Interviewer: The target is a bacterial protein containing a response regulatory domain: MLKGRNRILIVDDEPDILLMLRVNLEAEGYETLLASDGATALRRIEEERPDLVLLDIMMPIVDGWGVLDEVGGSDSGPRVIMLSAKAGEDDVLRAWRNGADEYVTKPFDPDRLMVLVEEVLERSADDRKARRESAIAQSAEVSGEGGEP

The starting design is a 68-residue minibinder: MSMYRRTVRLAVEEGYSDSIIESFIRNAERRLTPGEHRELVREYFRMRDRHRAEARRSGHHHHHRRRR

Where do they meet?

Designer: On a mostly helical face of the target, where hydrophobic Leu19, Met20 and Val23 lie between acidic Glu14 and Asp16 on one side and Asp109 and Asp111 on the other. The binder's first helix crosses target Met20, Val23 and Asn24, while its second covers Asp16 and Leu19. All structures and binding outcomes here are computational predictions, not measurements.

Interviewer: With that design as the reference, the first round is Arg6Met + Leu10Glu, both in helix 1.

Designer: The calculation strongly disfavors it and cannot place the binder reliably. Arg6 only grazed the target, but Leu10 rested on target Val23. The pair makes the binder more negative near an acidic patch, which may be the trouble.

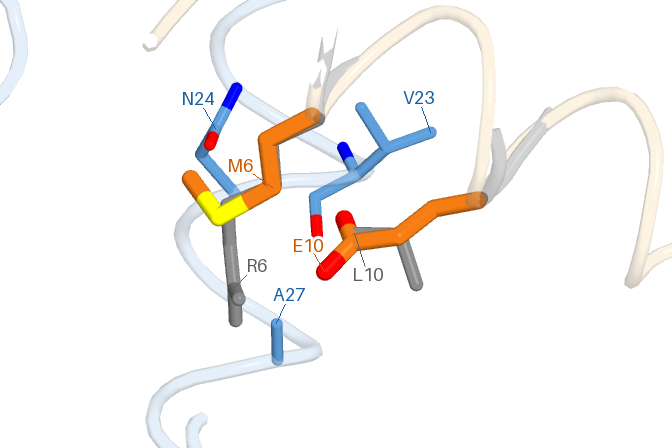
Leu10Glu and Arg6Met overlaid on the earlier pose near target Val23, Asn24 and Ala27, with old side chains gray, new ones orange and target residues blue. Dashes in these pictures mark polar contacts in a single prediction; some don't hold up in repeat predictions, and the text doesn't count them.

Interviewer: What about Tyr4Pro + Arg6His + Leu10Gln?

Designer: Predicted affinity decreases sharply, with no dependable pose. Tyr4 and Leu10 covered target Met20 and Val23, respectively. Both side chains are gone, and proline may also distort the helix.

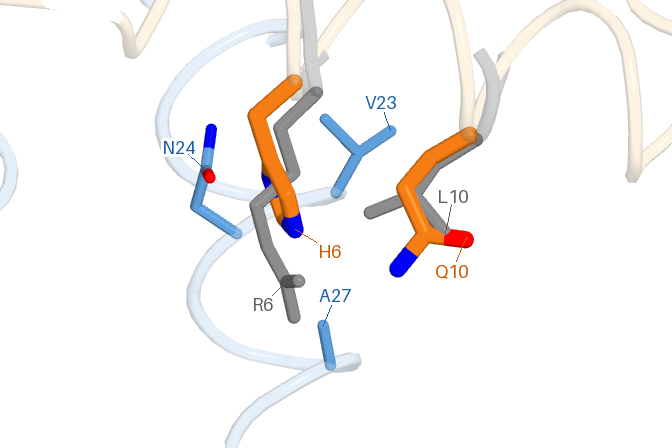
Leu10Gln and Arg6His overlaid on the earlier pose beside target Val23, Asn24 and Ala27.

Interviewer: Next is Glu14Leu + Asn27Leu + Ala55Met, one in each helix.

Designer: The modelled interface improves greatly, and this becomes the reference. Binder Glu14 had no lasting contact, whereas Leu14 reaches target Ala27. Leu27 keeps the asparagine's contact with target Asp16 and adds Pro15. Met55 stays off the interface. Elsewhere, binder Ala11 now meets target Val23, and Tyr4 hydrogen-bonds to target Asp16. Wider hydrophobic coverage plausibly helps, though the credit cannot be divided.

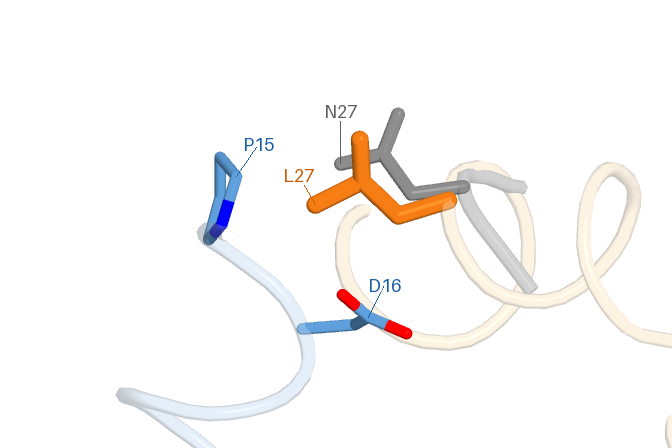
Asn27Leu beside target Pro15 and Asp16, with the old binder overlaid on the new pose.

Interviewer: And Arg6Lys + Ala11Phe?

Designer: By the model, it is far less likely to bind. Lys6 retains the arginine's links to target Asn24 and Asp111 but loses Pro110. Phe11 extends beyond target Val23 to Leu19, and binder Ile20 loses its hold on that leucine. The ring may be crowding out a neighbor.

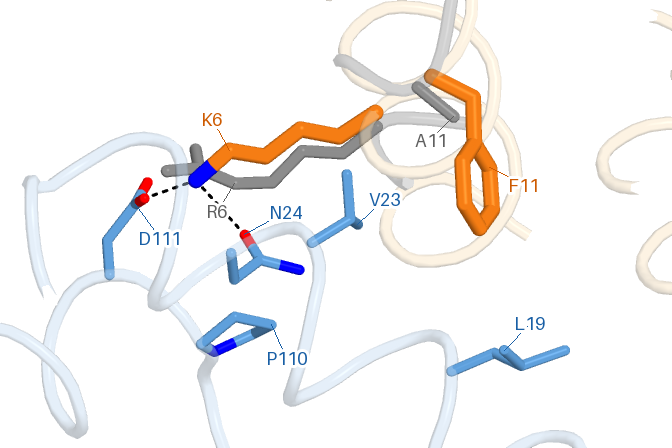
Arg6Lys and Ala11Phe with target Leu19, Val23, Asn24, Pro110 and Asp111.

Interviewer: How does Met3Phe + Arg6Tyr + Arg31Glu fare?

Designer: It is heavily disfavored by the calculation, and its placement is uncertain. Met3 nestled against target Met20, Phe108 and Pro110. Arg6 formed a salt bridge with target Asp111, and Arg31 with target Glu14 and Asp16. Both positive charges disappear, and Glu31 would probably repel the arginine's former partners.

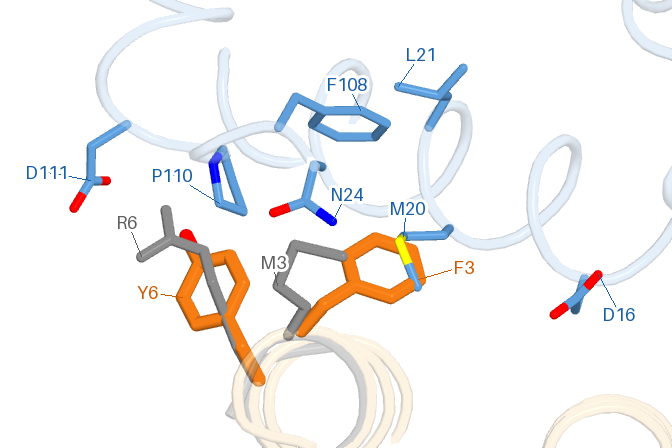
Met3Phe and Arg6Tyr overlaid on the earlier pose near target Met20, Asn24, Phe108, Pro110 and Asp111.

Interviewer: Then comes Leu10Ala + Ile20Lys + Arg31Gln.

Designer: Predicted affinity decreases steeply, and no convincing pose emerges. Alanine shortens the side chain that lay against target Asn24 and Ala27, lysine puts a charge where Ile20 met target Leu19, and glutamine cannot form Arg31's salt bridges. Any of these could hurt.

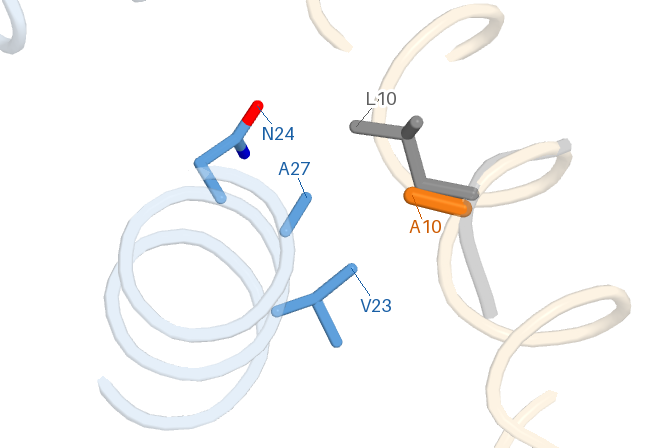
Leu10Ala near target Val23, Asn24 and Ala27.

Interviewer: What happens with Leu10Lys + His64Lys?

Designer: The calculation favors it, so both are carried forward. Like the leucine, Lys10 lies against target Ala27, but its amine adds a hydrogen bond to Asn24 and a salt bridge to Asp111. Binder Arg6 gives up target Asn24 and Pro110 and gains Asp109, while Tyr4's hydrogen bond lapses. Position 64 has no stable contact either way, so Lys10 is the likelier cause.

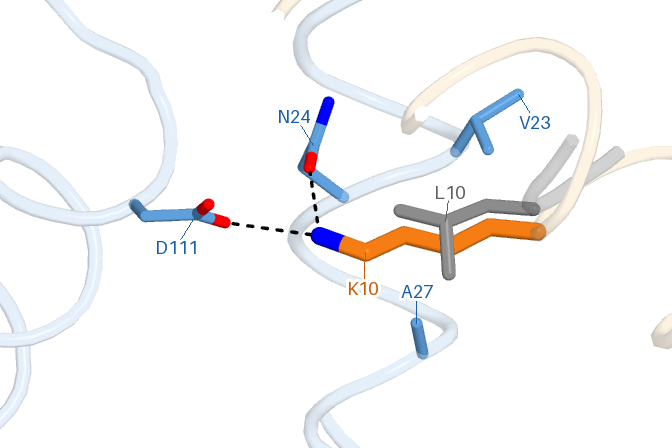
Leu10Lys with target Val23, Asn24, Ala27 and Asp111.

Interviewer: Now Arg6Gln + Ala11Val + Phe24Trp.

Designer: This is much less likely to bind, by the model, which finds no trustworthy arrangement. Glutamine forfeits Arg6's pairing with target Asp109 and Asp111. The others may add too much bulk where Ala11 met target Val23 and Phe24 covered target Asp16, Leu19 and Met20.

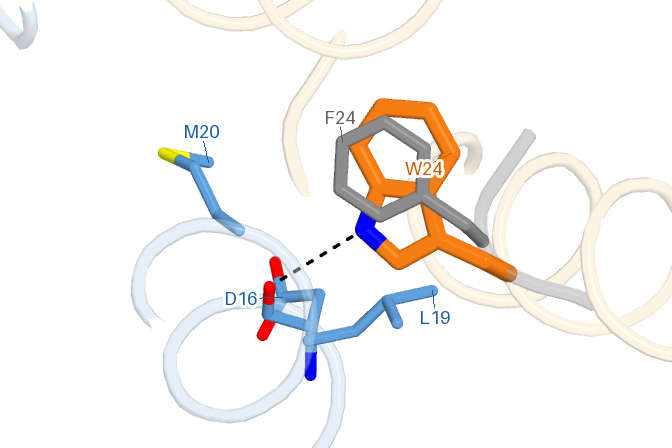
Phe24Trp beside target Asp16, Leu19 and Met20.

Interviewer: And Ala11Leu + Leu27Val?

Designer: The modelled interface deteriorates badly, leaving the pose unresolved. Leucine may not fit where alanine sat against target Val23, and valine has less reach than Leu27 had toward target Pro15. Both changes stay hydrophobic, suggesting that shape matters.

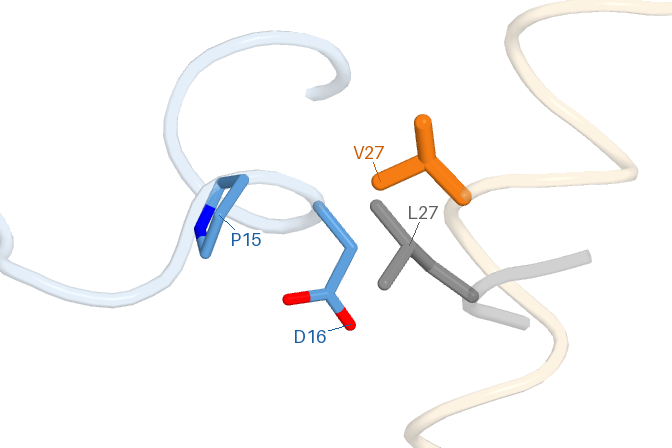
Leu27Val beside target Pro15 and Asp16.

Interviewer: What of Phe24His + Arg31Trp, in helix 2?

Designer: There is a large decrease in predicted affinity. His24 still meets target Leu19 and Met20 but loses Asp16. Trp31 only skims target Asp16, with no salt bridge there or to Glu14. Binder Leu14 and Tyr16 gain contacts, which apparently cannot compensate.

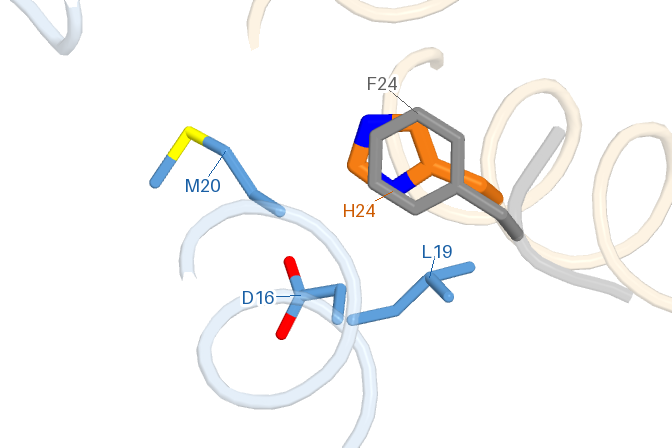
Phe24His with target Asp16, Leu19 and Met20.

Interviewer: The next round is Ser23Glu + Ala28Leu, in the same helix.

Designer: By the model, this is more likely to bind, and it becomes the reference. Neither original residue had a persistent target contact. Glu23 still has none, and Leu28 only brushes target Asp16. The contacts do not explain the gain, though a steadier helix might.

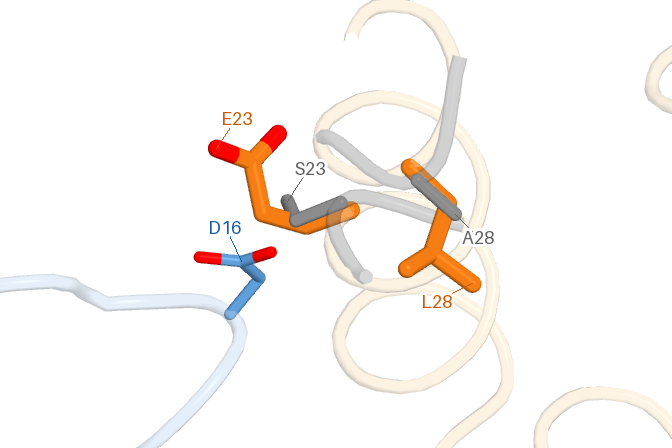
Ala28Leu and Ser23Glu near target Asp16.

Interviewer: How about Lys10Ile + Leu14Ala + Phe24Asp?

Designer: The calculation disfavors it by a wide margin and offers no reliable pose. Isoleucine cannot make Lys10's polar links, and alanine trims Leu14's cover of target Glu26 and Ala27. Asp24 replaces a ring on the hydrophobic patch with a negative charge, probably unwelcome beside target Asp16.

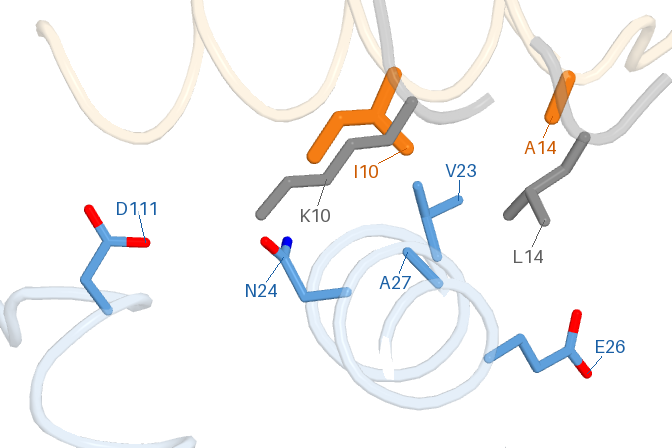
Lys10Ile and Leu14Ala near target Val23, Asn24, Glu26, Ala27 and Asp111.

Interviewer: And Leu14Trp + Arg31Asn?

Designer: The modelled interface deteriorates markedly. Trp14 touches target Glu26 and Ala27 as leucine did, but Asn31 offers a hydrogen bond to target Asp16 in place of salt bridges. The binder shifts, and its Phe24 and Arg30 both lose target Asp16. Either the added bulk or the missing charge could be responsible.

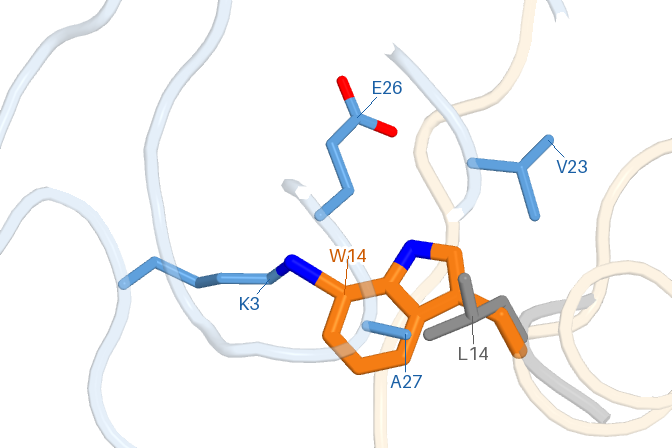
Leu14Trp with target Lys3, Val23, Glu26 and Ala27.

Interviewer: What does Leu27Val + Arg31Leu do?

Designer: Predicted affinity decreases a great deal. Val27 keeps target Asp16 but no longer reaches Pro15. Leu31 hardly meets target Asp16, and the salt bridges of both binder Arg31 and Arg30 vanish. Target Glu14 and Asp16 seem poorly served by hydrophobic contact alone.

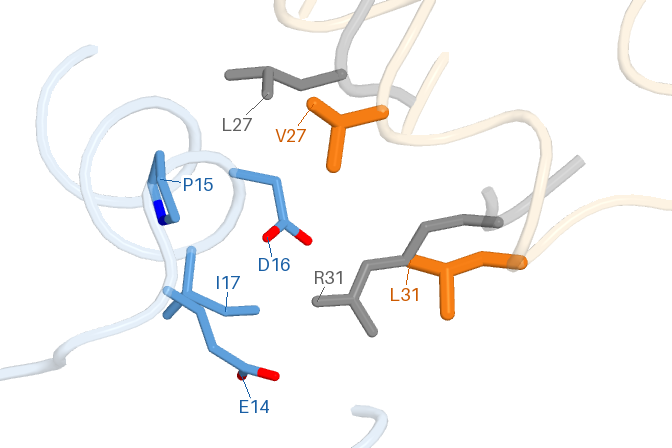
Leu27Val and Arg31Leu near target Glu14, Pro15, Asp16 and Ile17.

Interviewer: Moving to the loops, Tyr16Glu + Arg67Lys?

Designer: It is strongly disfavored by the calculation. Tyr16 hydrogen-bonded to target Arg22 and Glu26 while lying against Arg22 and Val23. Glu16 forms a salt bridge with target Arg22, but loses the ring's packing and sits near the like charge of Glu26. Position 67 loses only a faint touch, so the tyrosine is probably the greater loss.

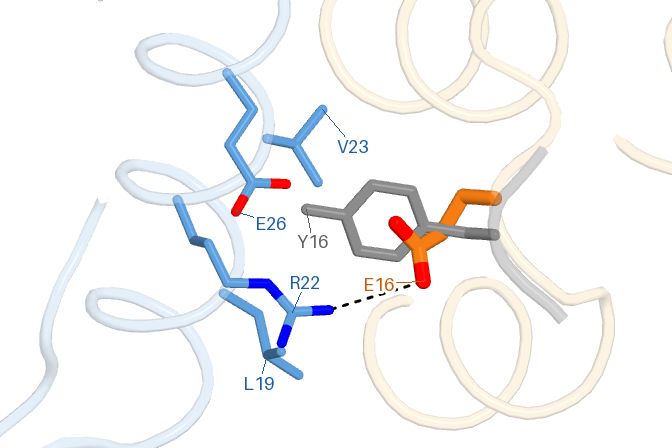
Tyr16Glu with target Leu19, Arg22, Val23 and Glu26.

Interviewer: Next, Ile20Leu + Leu28His + Arg30Tyr.

Designer: The model rates it less likely to bind. Leu20 keeps target Leu19, and His28 gains a hydrogen bond to the backbone of target Asp16 plus contact with Met20. Tyr30 trades a salt bridge for a hydrogen bond to that aspartate. Meanwhile binder Phe24 loses target Asp16 and Arg31 loses target Glu14, so the new contacts may come at the expense of existing ones.

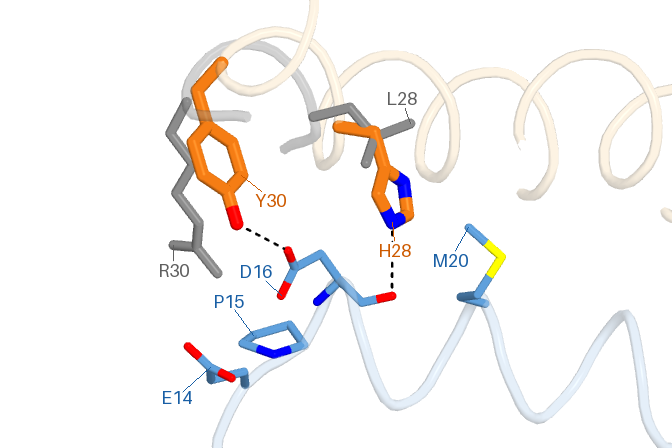
Arg30Tyr and Leu28His near target Glu14, Pro15, Asp16 and Met20.

Interviewer: And Met3Glu + Phe24Gln + Leu28Lys?

Designer: The modelled interface deteriorates severely, with no settled pose. Met3 leaned on target Pro110, Phe24 covered target Leu19 and Met20, and Leu28 was peripheral. All become polar or charged, likely leaving hydrophobic target surface poorly covered.

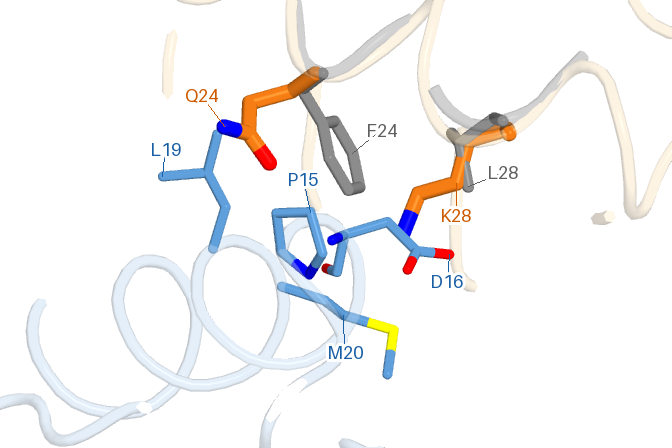
Phe24Gln and Leu28Lys overlaid on the earlier pose near target Pro15, Asp16, Leu19 and Met20.

Interviewer: What about Ile20Met + Arg30Asn + Arg31Lys?

Designer: Predicted affinity is about unchanged, so the reference stays. The methionine keeps isoleucine's contact with target Leu19, and Lys31 preserves the salt bridges to target Glu14 and Asp16. Asn30 loses its link to target Asp16. This suggests that position 31 needs positive charge rather than arginine specifically, and that Arg30 is dispensable here.

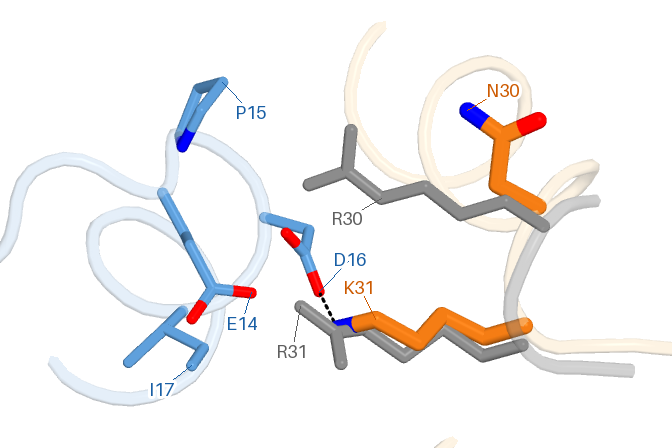
Arg31Lys and Arg30Asn near target Glu14, Pro15, Asp16 and Ile17.

Interviewer: And Leu27Gln + Arg67Tyr?

Designer: The calculation has no real preference, and neither is kept. Gln27 loses target Pro15 but stays against Asp16 and hydrogen-bonds to its backbone, perhaps an even trade that valine could not make. Tyr67 loses the arginine's slight touch on target Arg22.

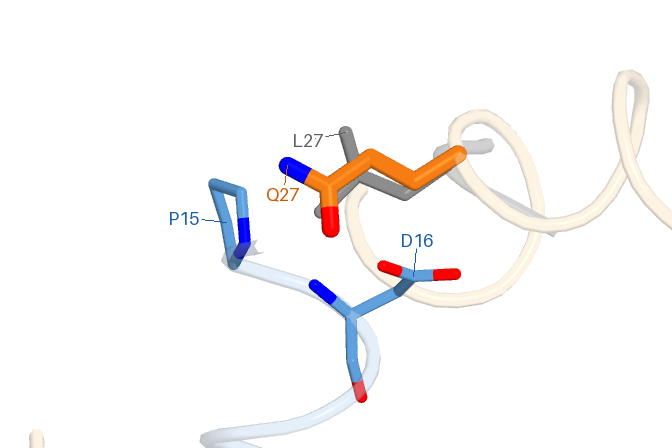
Leu27Gln beside target Pro15 and Asp16.

Interviewer: Which design comes out best?

Designer: The one carrying Leu10Lys + Glu14Leu + Ser23Glu + Asn27Leu + Ala28Leu + Ala55Met + His64Lys. It has a confidently modelled interface and is predicted to be far more likely to bind than the start: MSMYRRTVRKAVELGYSDSIIEEFIRLLERRLTPGEHRELVREYFRMRDRHRAEMRRSGHHHHKRRRR

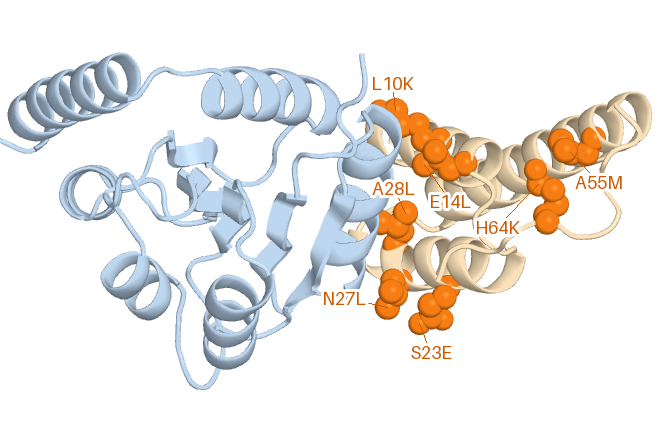
The final complex, with the target pale blue, the binder pale orange and side chains that differ from the start as orange spheres.

Interviewer: What does this target want from a binder?

Designer: The predictions favor a hydrophobic center with positive charge at both ends. Binder Tyr4, Thr7, Ala11, Ile20 and Phe24 cover target Leu19, Met20 and Val23, with methionine tolerated at position 20, and Met3 meets target Pro110. Arg6 and Lys10 serve the target's Asp109 and Asp111 patch, while arginine or lysine at 31 pairs with target Glu14 and Asp16. At the rim, the model favors Leu14 against target Ala27, Tyr16 beside target Arg22 and Glu26, and leucine or glutamine at 27.

Substitutions came in groups, so individual causes are inferred. Still, the predictions argue against enlarging Ala11, replacing Phe24, putting valine at 27, removing the positive charge at 6 or 31, or placing acidic side chains near the target's own.